# Mutational analysis of a nanobody designed against a bacterial DZANK-type domain-containing protein

The target was a bacterial DZANK-type domain-containing protein, possibly one domain of it: MAVCNRCGKEMSDASVTTCEGNDSVTYPDGKALPTVPYDPGRLHLPKWFRCPDCNVVPGGRHHSNCDQEYCPNCGGQLISCDCFDAV

The starting binder was a 126-residue nanobody: QVQLQESGGGLVAAGGSLRLSCAASGNIDSILFEGWYRQAPGKERELVASINRNGIISYADSVKGRFTISRDNAKNTVYLAMASLKPEDTAVYYCAALLSRRGSYYYPSEEDYFYWGQGTQVTVSS

Structure prediction before any mutation:
């Protein structure tokens, strides 16, 4: 699967640098926080290295379901953290 | 936890070719990407080539057109075919793997998901 469900772009297309529209995360309590952009320095990767899962450039916003995207609320993995558990 | 075993290094004349191999074992289903780094004496370790689990390949500019990374999924082995070798390619080459962090609630350090082989020496003589 190489097409992002959010922006509709082909992730392997080198001209696609970011996921348009991935600007914030909204939680069940109504809190909205800015998304965390991709930073290769956290992985000791070169500053030019694209995201190893969703292929965005450094500073780009991760594509949908990216393994490497942080939750801006808890700092854990966005796709699996507990911050979306409704109470 | 994965184990990475490099092979294929050695001494080669300038203009020659070598193929490095990196066999992966252990929790290989969690590998997000595999890559080759090199470190020459007195220099920082640098990424030269990588391949992710979706087959997306990346090269450093210094090796584009001369090095080719590939993967044999049946053998869980990643290869680096090095052609047109130059003396400046002389380095210890390390295989590395980044494991997926899926299911982790905390990311205290991304380095905890990086695994390294022990390195193989490549020496390119004039």
């Amino acid at each position: 699967m190489a097409v992002c469900n959010r922006c509709g772009k082909e992730m392997s297309d080198a001209s696609v640098t970011t996921c348009e529209g991935n600007d914030s995360v909204t939680y069940p309590d109504g809190k909205a926080l800015p998304t965390v952009p991709y930073d290769p320095g956290r992985l000791h990767l070169p500053k030019w290295f694209r995201c190893p899962d969703c292929n965005v450039v450094p500073g780009g916003r991760h594509h949908s379901n990216c393994d490497q995207e942080y939750c801006p609320n808890c700092g854990g993995q966005l796709i699996s953290c507990d911050c979306f558990d409704a109470v | 936890q994965v184990q990475l075993q490099e092979s294929g290094g050695g001494l080669v004349a300038a203009g020659g070719s070598l193929r490095l191999s990196c066999a992966a074992s252990g929790n290989i289903d969690s590998i997000l990407f595999e890559g080759w780094y090199r470190q020459a004496p007195g220099k920082e370790r640098e990424l030269v080539a990588s391949i992710n689990r979706n087959g997306i390949i990346s090269y450093a500019d210094s090796v584009k057109g001369r090095f080719t990374i590939s993967r044999d999924n049946a053998k869980n082995t990643v290869y680096l075919a090095m052609a047109s070798l130059k003396p400046e390619d002389t380095a210890v080459y390390y295989c590395a793997a980044l494991l997926s962090r899926r299911g982790s609630y905390y990311y205290p350090s991304e380095e905890d998901y990086f695994y390294w082989g022990q390195g193989t020496q490549v020496t390119v003589s004039s």

The target site consisted mostly of loops, with Arg42 and Leu43 in a helix, and combined hydrophobic and aromatic side chains with polar and acidic ones. Residues are numbered sequentially along each chain, without an antibody numbering scheme. All structures and binding effects were computed, and none was measured.

Each mutant was compared with the template, the best design at that point. The first template, the starting nanobody, could not be placed reliably on the target.

## Arg102→Ser/Pro108→Tyr/Phe114→Tyr

With Arg102→Ser/Pro108→Tyr/Phe114→Tyr included, the binder was predicted to track the template closely. These CDR3 mutations removed a charge and introduced two phenolic side chains, but the binding mode remained undefined. The template was kept.

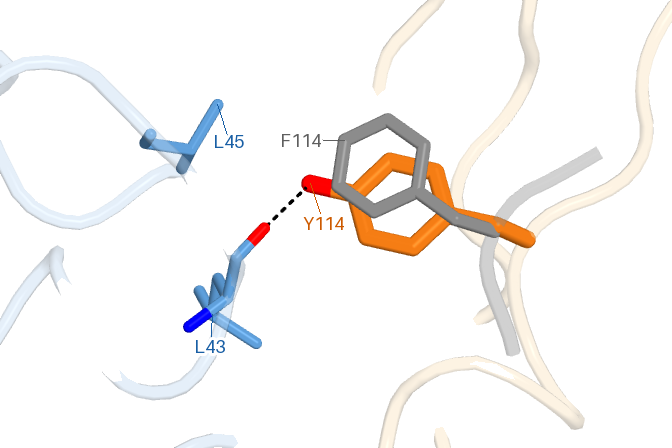
Binder Phe114→Tyr near target Leu43 and Leu45, with the old side chain gray, the new one orange and target residues blue. Only one of the repeated predictions is pictured each time, with dashes for its possible hydrogen bonds; the discussion ignores those that don't recur across predictions.

## Ser58→Asp/Phe114→Tyr

Against the template, Ser58→Asp/Phe114→Tyr lost on predicted affinity. It added an acid to CDR2 and a hydroxyl to CDR3. Neither design had a dependable placement, so contacts could not explain the decline.

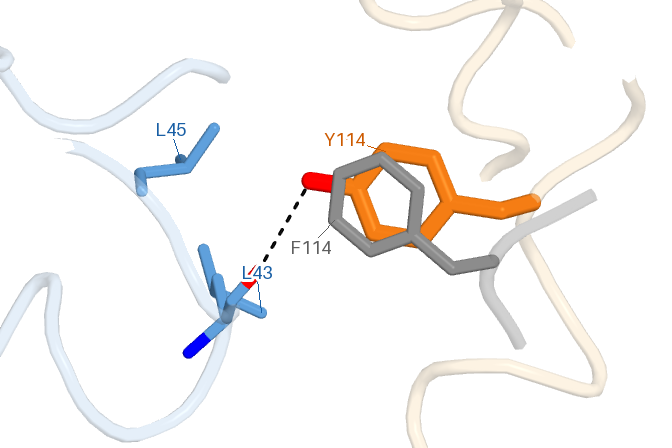
Binder Phe114→Tyr with target Leu43 and Leu45.

## Phe33→Ile/Ser50→Thr/Arg53→Gly/Arg101→Leu

Modelled with the target, Phe33→Ile/Ser50→Thr/Arg53→Gly/Arg101→Leu was seemingly a weaker binder. The mutations spanned all three CDRs and removed two positive charges. Aliphatic residues at binder positions 33 and 101 did not settle the binding mode in this combination.

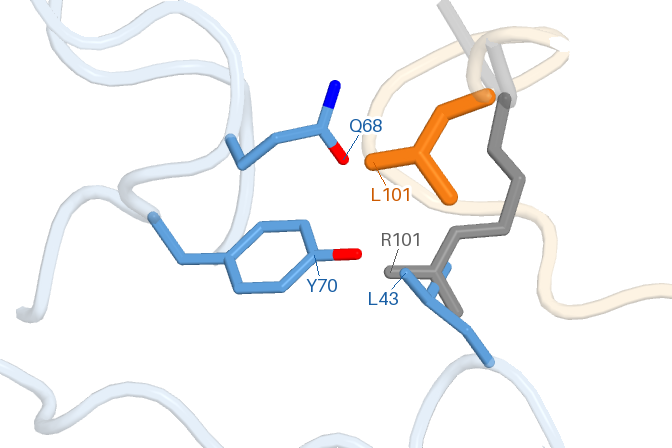
Binder Arg101→Leu with target Leu43, Gln68 and Tyr70, the old binder laid onto the new pose.

## Leu98→Tyr/Ser100→His/Gly103→Tyr

With Leu98→Tyr/Ser100→His/Gly103→Tyr, the binder was expected to underperform the template. Three aromatic rings made CDR3 bulkier, yet its position on the target stayed uncertain and no structural cause could be assigned.

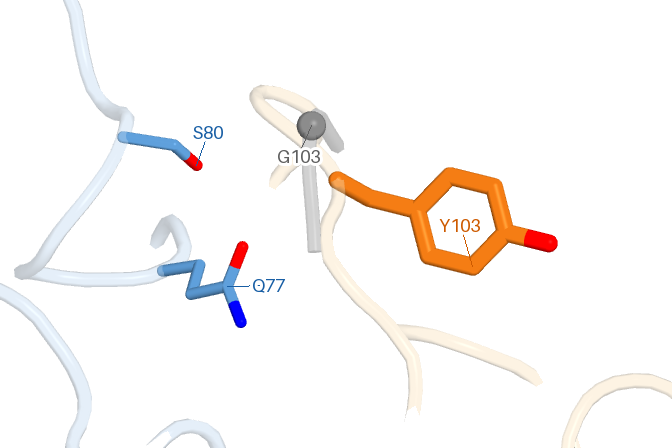
Binder Gly103→Tyr with target Gln77 and Ser80.

## Phe33→Met/Asn54→Asp/Arg101→Met/Tyr113→Leu

Phe33→Met/Asn54→Asp/Arg101→Met/Tyr113→Leu won on predicted affinity by a wide margin and became the template. A defined interface appeared. In CDR1, Met33 packed against target Phe49 and Pro52. In CDR3, Met101 lay against target Gln68, Tyr70 and Gln77 and hydrogen-bonded through its backbone to Asp67, while Leu113 grazed target Leu43.

Flexible, unbranched methionine may have fitted these surfaces where the earlier isoleucine and leucine did not, although the accompanying mutations also differed. The gain came even though CDR2 Asp54 sat near the like charge of target Asp53.

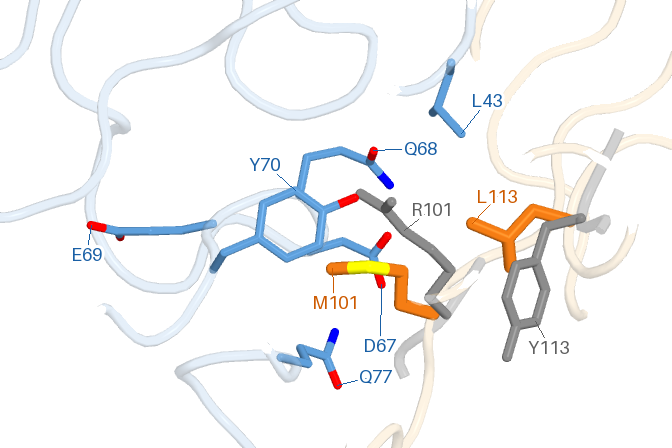
Binder Arg101→Met and Tyr113→Leu with target Leu43, Asp67, Gln68, Tyr70 and Gln77.

## Leu32→Tyr/Ser100→Asn/Tyr105→Val

In the model, Leu32→Tyr/Ser100→Asn/Tyr105→Val appeared to be a far weaker binder, and it lost its defined placement. CDR1 Leu32 had packed against target Pro52, Asp53 and Gln68, and CDR3 Ser100 had hydrogen-bonded to target Asp67. Tyr105 had made only glancing contacts, so disruption at the first two positions seemed the likelier cause.

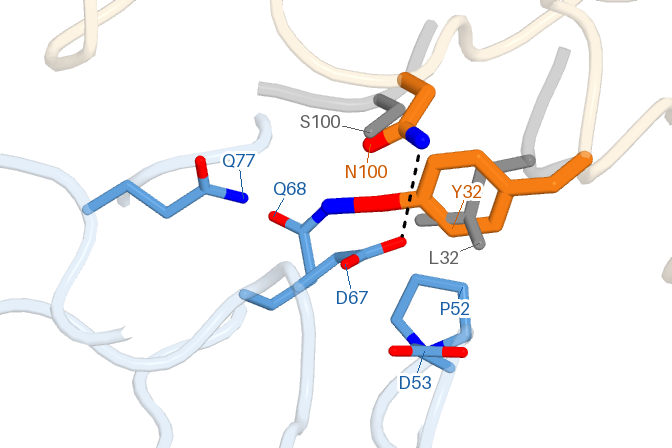
Binder Leu32→Tyr and Ser100→Asn with target Pro52, Asp53, Asp67 and Gln68.

## Ser100→Arg/Met101→Gly/Arg102→Ser/Tyr106→Pro

Carrying Ser100→Arg/Met101→Gly/Arg102→Ser/Tyr106→Pro, the binder was predicted to fall short of the template. Arg100 replaced the serine's hydrogen bond with a salt bridge to target Asp67, and binder Tyr105 and Tyr107 gained contacts. Gly101, however, kept only a backbone hydrogen bond, now to target Gln77. Losing the methionine's packing probably outweighed the gains.

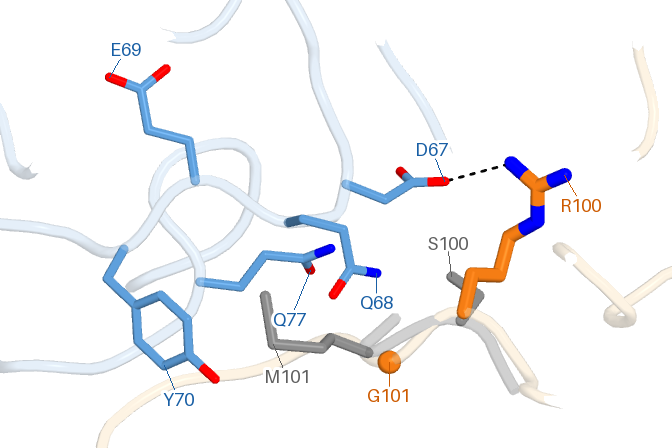
Binder Met101→Gly and Ser100→Arg with target Asp67, Gln68, Tyr70 and Gln77.

## Ser100→Lys/Tyr106→Pro

Ser100→Lys/Tyr106→Pro beat the template on computed affinity and replaced it. Lys100 packed against target Asp67 in place of the serine's hydrogen bond, bringing a positive charge near the acid without a defined salt bridge. Pro106, like the tyrosine, only brushed target Gly76. Charge complementarity or a stiffer CDR3 could each have helped.

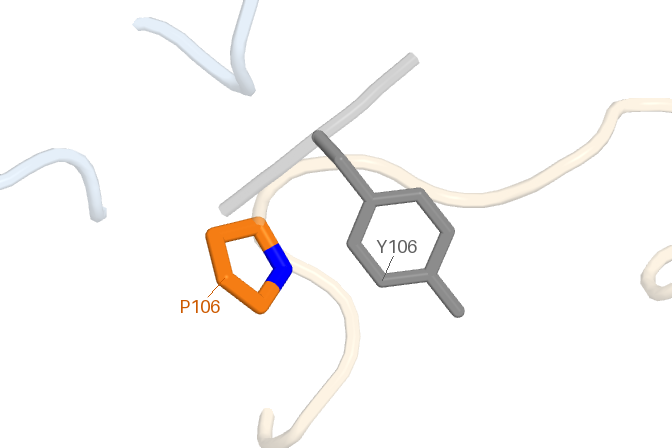
Binder Tyr106→Pro, the old binder laid onto the new pose, with no target residue close enough to draw.

## Ser104→Gly/Phe114→Arg

The modelled Ser104→Gly/Phe114→Arg mutant seemed to bind more weakly than the template. In CDR3, Gly104 came lightly against the target, and Arg114 hydrogen-bonded to the backbone of target Leu43, a residue the phenylalanine had merely grazed. Binder Ser58 gained packing on target Phe49, but binder Leu98 lost its packing on Pro52, possibly the costlier change.

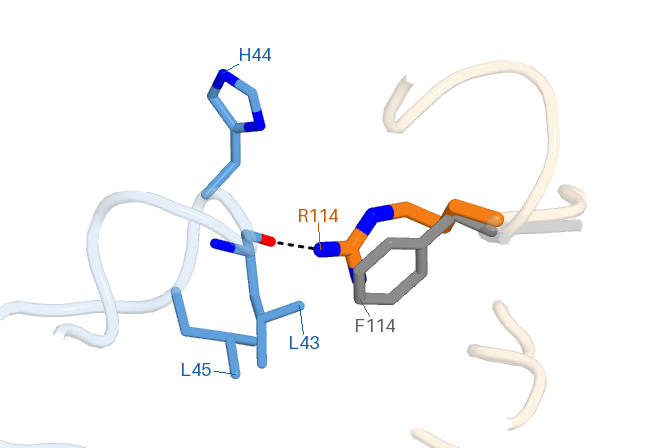
Binder Phe114→Arg with target Leu43, His44 and Leu45.

## Ser50→Glu/Arg53→Lys/Tyr59→His/Phe114→Gly

With Ser50→Glu/Arg53→Lys/Tyr59→His/Phe114→Gly, the binder was expected to perform far below the template, and no reliable complex emerged. CDR2 Ser50 had packed against target Phe49, whereas the other three residues had made faint contacts or none. A larger, charged glutamate probably suited that aromatic surface poorly.

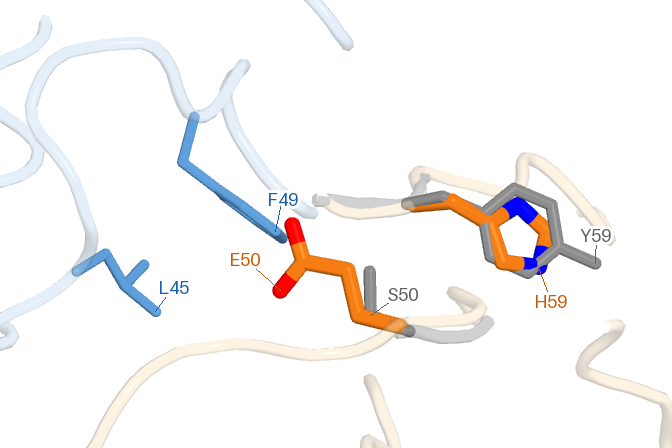
Binder Ser50→Glu and Tyr59→His with target Leu45 and Phe49, the mutant laid onto the earlier design's pose.

## Leu32→Ile/Arg53→Asn

Against the template, Leu32→Ile/Arg53→Asn lost heavily on predicted affinity, and its placement became uncertain. Binder Arg53 had held no persistent contact, which pointed to position 32. Isoleucine is as hydrophobic as leucine but branches nearer the backbone, so the fit against target Pro52, Asp53 and Gln68 may depend on shape.

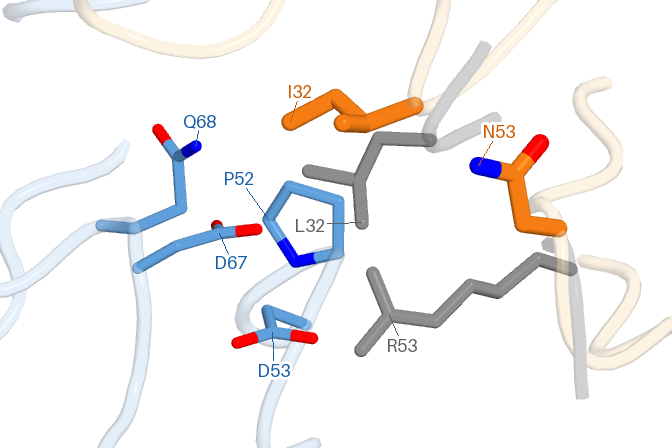
Binder Leu32→Ile and Arg53→Asn with target Pro52, Asp53, Asp67 and Gln68.

## Asp54→Tyr/Met101→Ser/Pro106→Tyr/Ser109→Asp

Modelled in the complex, Asp54→Tyr/Met101→Ser/Pro106→Tyr/Ser109→Asp was seemingly a much weaker binder. Tyr54 removed the like-charge pairing with target Asp53 and packed on target Ala2, while positions 106 and 109 stayed peripheral. Ser101 retained neither the methionine's packing nor its backbone hydrogen bond, the most plausible source of the loss.

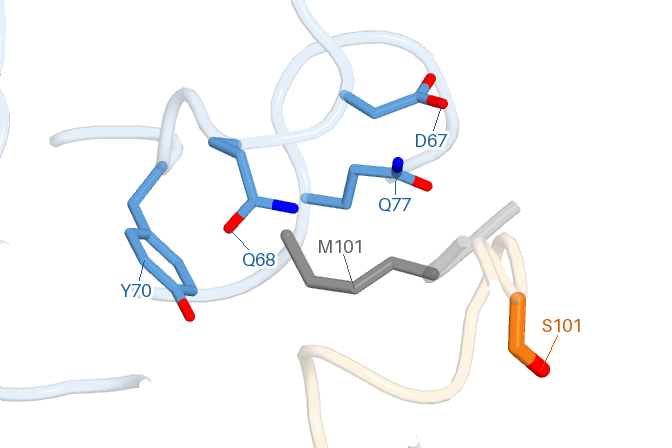
Binder Met101→Ser with target Asp67, Gln68, Tyr70 and Gln77.

## Asp54→Asn/Lys100→Ser/Met101→Gly/Arg102→Ser

With Asp54→Asn/Lys100→Ser/Met101→Gly/Arg102→Ser, the binder was predicted to trail the template by far. Asn54 removed a negative charge near target Asp53, Ser100 regained its hydrogen bond to target Asp67, and binder Arg53 formed a salt bridge with the same acid. Gly101 only skimmed target Gln77. Again, new polar contacts apparently failed to replace the methionine.

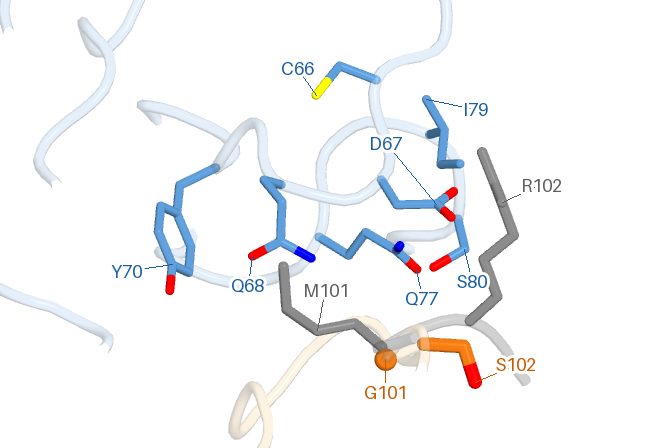
Binder Met101→Gly and Arg102→Ser with target Asp67, Gln68, Tyr70, Gln77 and Ser80.

## Leu32→Ser/Tyr59→Leu

Leu32→Ser/Tyr59→Leu lost to the template by a large margin in computed affinity and had no well-defined binding mode. CDR2 Tyr59 had only grazed target Trp48. Serine at position 32, being small and polar, was unlikely to reproduce the leucine's packing on target Pro52, Asp53 and Gln68.

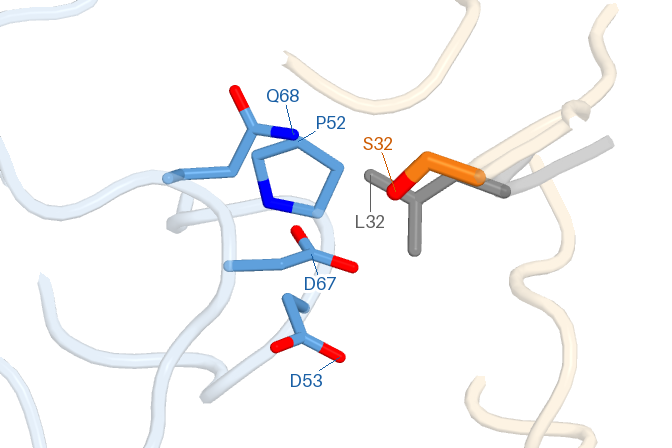
Binder Leu32→Ser with target Pro52, Asp53, Asp67 and Gln68.

## Leu99→Arg/Ser104→Gly/Pro108→Arg

The modelled Leu99→Arg/Ser104→Gly/Pro108→Arg mutant appeared to be a stronger binder and became the template. Three CDR3 positions that had lacked stable contacts now touched the target lightly: Arg99 at Gln68, Gly104 at Gly76 and Gln77, and Arg108 at His44. Binder Ser58 also gained packing on target Phe49. These modest contacts did not single out a cause, but Gly104 was evidently tolerable in this setting.

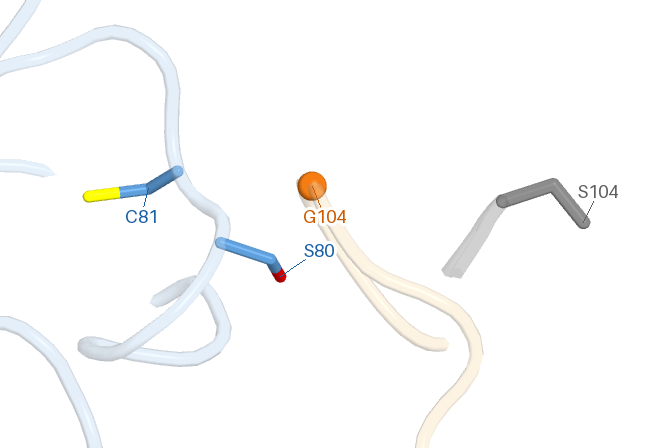
Binder Ser104→Gly with target Ser80 and Cys81, the old binder laid onto the new pose.

## Asp29→Ser/Ile57→Thr/Phe114→Arg

With Asp29→Ser/Ile57→Thr/Phe114→Arg included, the binder was predicted to outbind the template, and all three mutations were carried forward. Positions 29 in CDR1 and 57 in CDR2 had no persistent target contact before or after. Arg114 again hydrogen-bonded to the backbone of target Leu43, and binder Glu110 switched from packing on target His44 to hydrogen bonding with it.

Unlike in the earlier Arg114 mutant, Leu98 kept its packing on target Pro52. The value of the arginine therefore seemed to depend on its context.

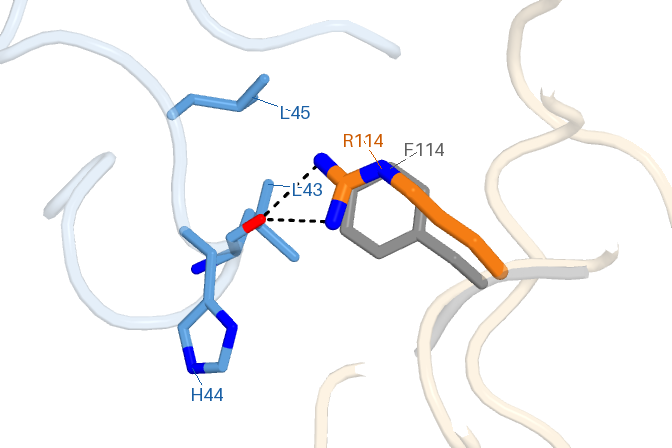
Binder Phe114→Arg with target Leu43, His44 and Leu45.

## Ser50→Arg/Ser58→Met/Tyr59→Leu

Against the template, Ser50→Arg/Ser58→Met/Tyr59→Leu lost badly on predicted affinity and could not be positioned with confidence. Both CDR2 serines had packed against target Phe49, and longer side chains probably crowded the ring. Mutants with either charge at position 50 had now lost their placement, suggesting limited room, although both also changed Tyr59.

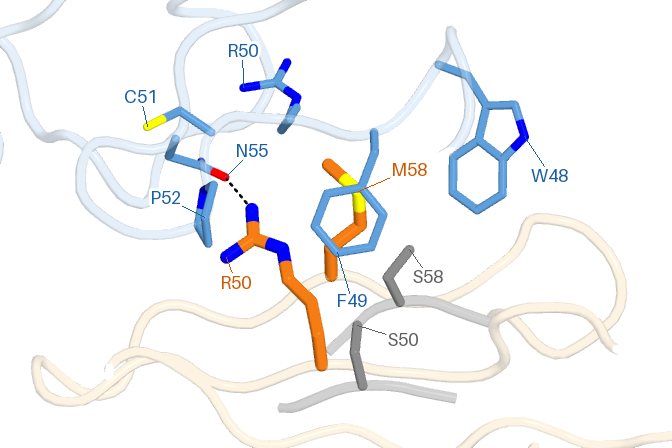
Binder Ser50→Arg and Ser58→Met with target Trp48, Phe49, Pro52 and Asn55.

## Leu32→Ile/Asn52→Leu/Ile56→Tyr/Arg114→Ile

In the model, Leu32→Ile/Asn52→Leu/Ile56→Tyr/Arg114→Ile was seemingly a far weaker binder, with no settled placement. Four contacting residues changed at once. CDR2 Asn52 and CDR3 Arg114 had hydrogen-bonded to the target backbone at Pro52 and Leu43, which aliphatic side chains cannot do. Ile56 had packed on target Ser12 and Asn55, and Leu32 was replaced again. Their effects could not be separated.

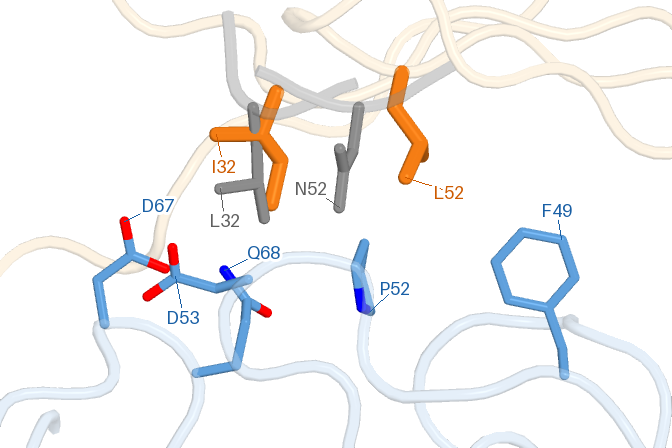
Binder Leu32→Ile and Asn52→Leu with target Phe49, Pro52, Asp53 and Gln68.

## Asp54→Asn/Met101→Arg

With the two reversions Asp54→Asn/Met101→Arg, the binder was expected to underperform the template severely. Position 54 remained a marginal contact. Arg101 packed only on target Gln77, giving up Asp67, Gln68 and Tyr70. Binder Leu98, Lys100 and Glu110 also lost contacts with target Leu43, Asp67 and His44, respectively, suggesting that Met101 helped seat the whole CDR3 loop.

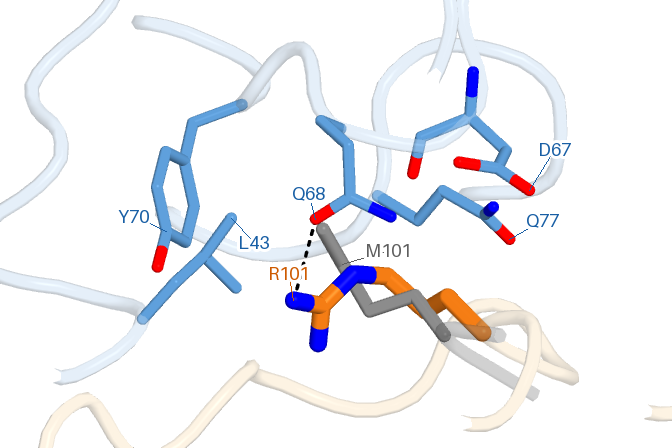
Binder Met101→Arg with target Leu43, Asp67, Gln68, Tyr70 and Gln77.

## Final design and target preferences

The best design was the template formed by Asp29→Ser/Ile57→Thr/Phe114→Arg, which had a confidently modelled interface and was predicted to bind far better than the start: QVQLQESGGGLVAAGGSLRLSCAASGNISSILMEGWYRQAPGKERELVASINRDGITSYADSVKGRFTISRDNAKNTVYLAMASLKPEDTAVYYCAALRKMRGGYPYRSEEDLRYWGQGTQVTVSS

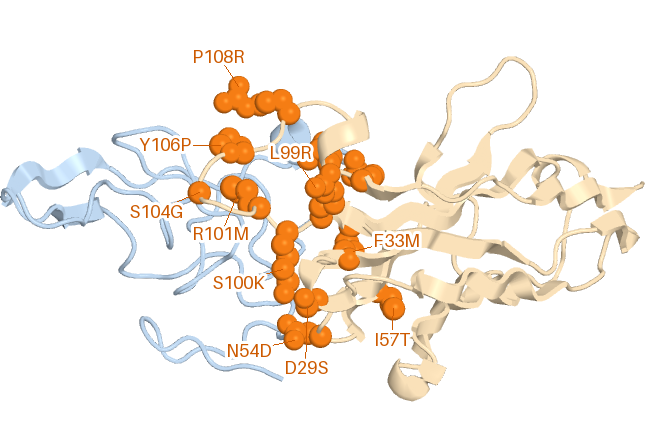
The final complex, with the target pale blue, the binder pale orange and side chains that differ from the start as orange spheres.

The predictions favored two hydrophobic anchors on the binder: Leu32 against target Pro52, Asp53 and Gln68, and Met101 against target Asp67, Gln68, Tyr70 and Gln77. Every mutant that replaced either fared worse, although none changed them alone. Around target Phe49, they favored flexible Met33 and framework Leu47 together with small serines at binder positions 50 and 58. Binder Leu98 and Leu113 supplied aliphatic packing on target Leu43, and Ile56 covered target Ser12 and Asn55.

The favored polar arrangement placed binder Lys100 beside target Asp67, with hydrogen bonds from Glu110 and the Arg108 backbone to target His44. Binder Asn52 and Arg114 donated hydrogen bonds to the target backbone. The predictions argued against long or charged side chains at position 50, against reshaping Leu32, and against trading the packing of Met101 for salt bridges elsewhere.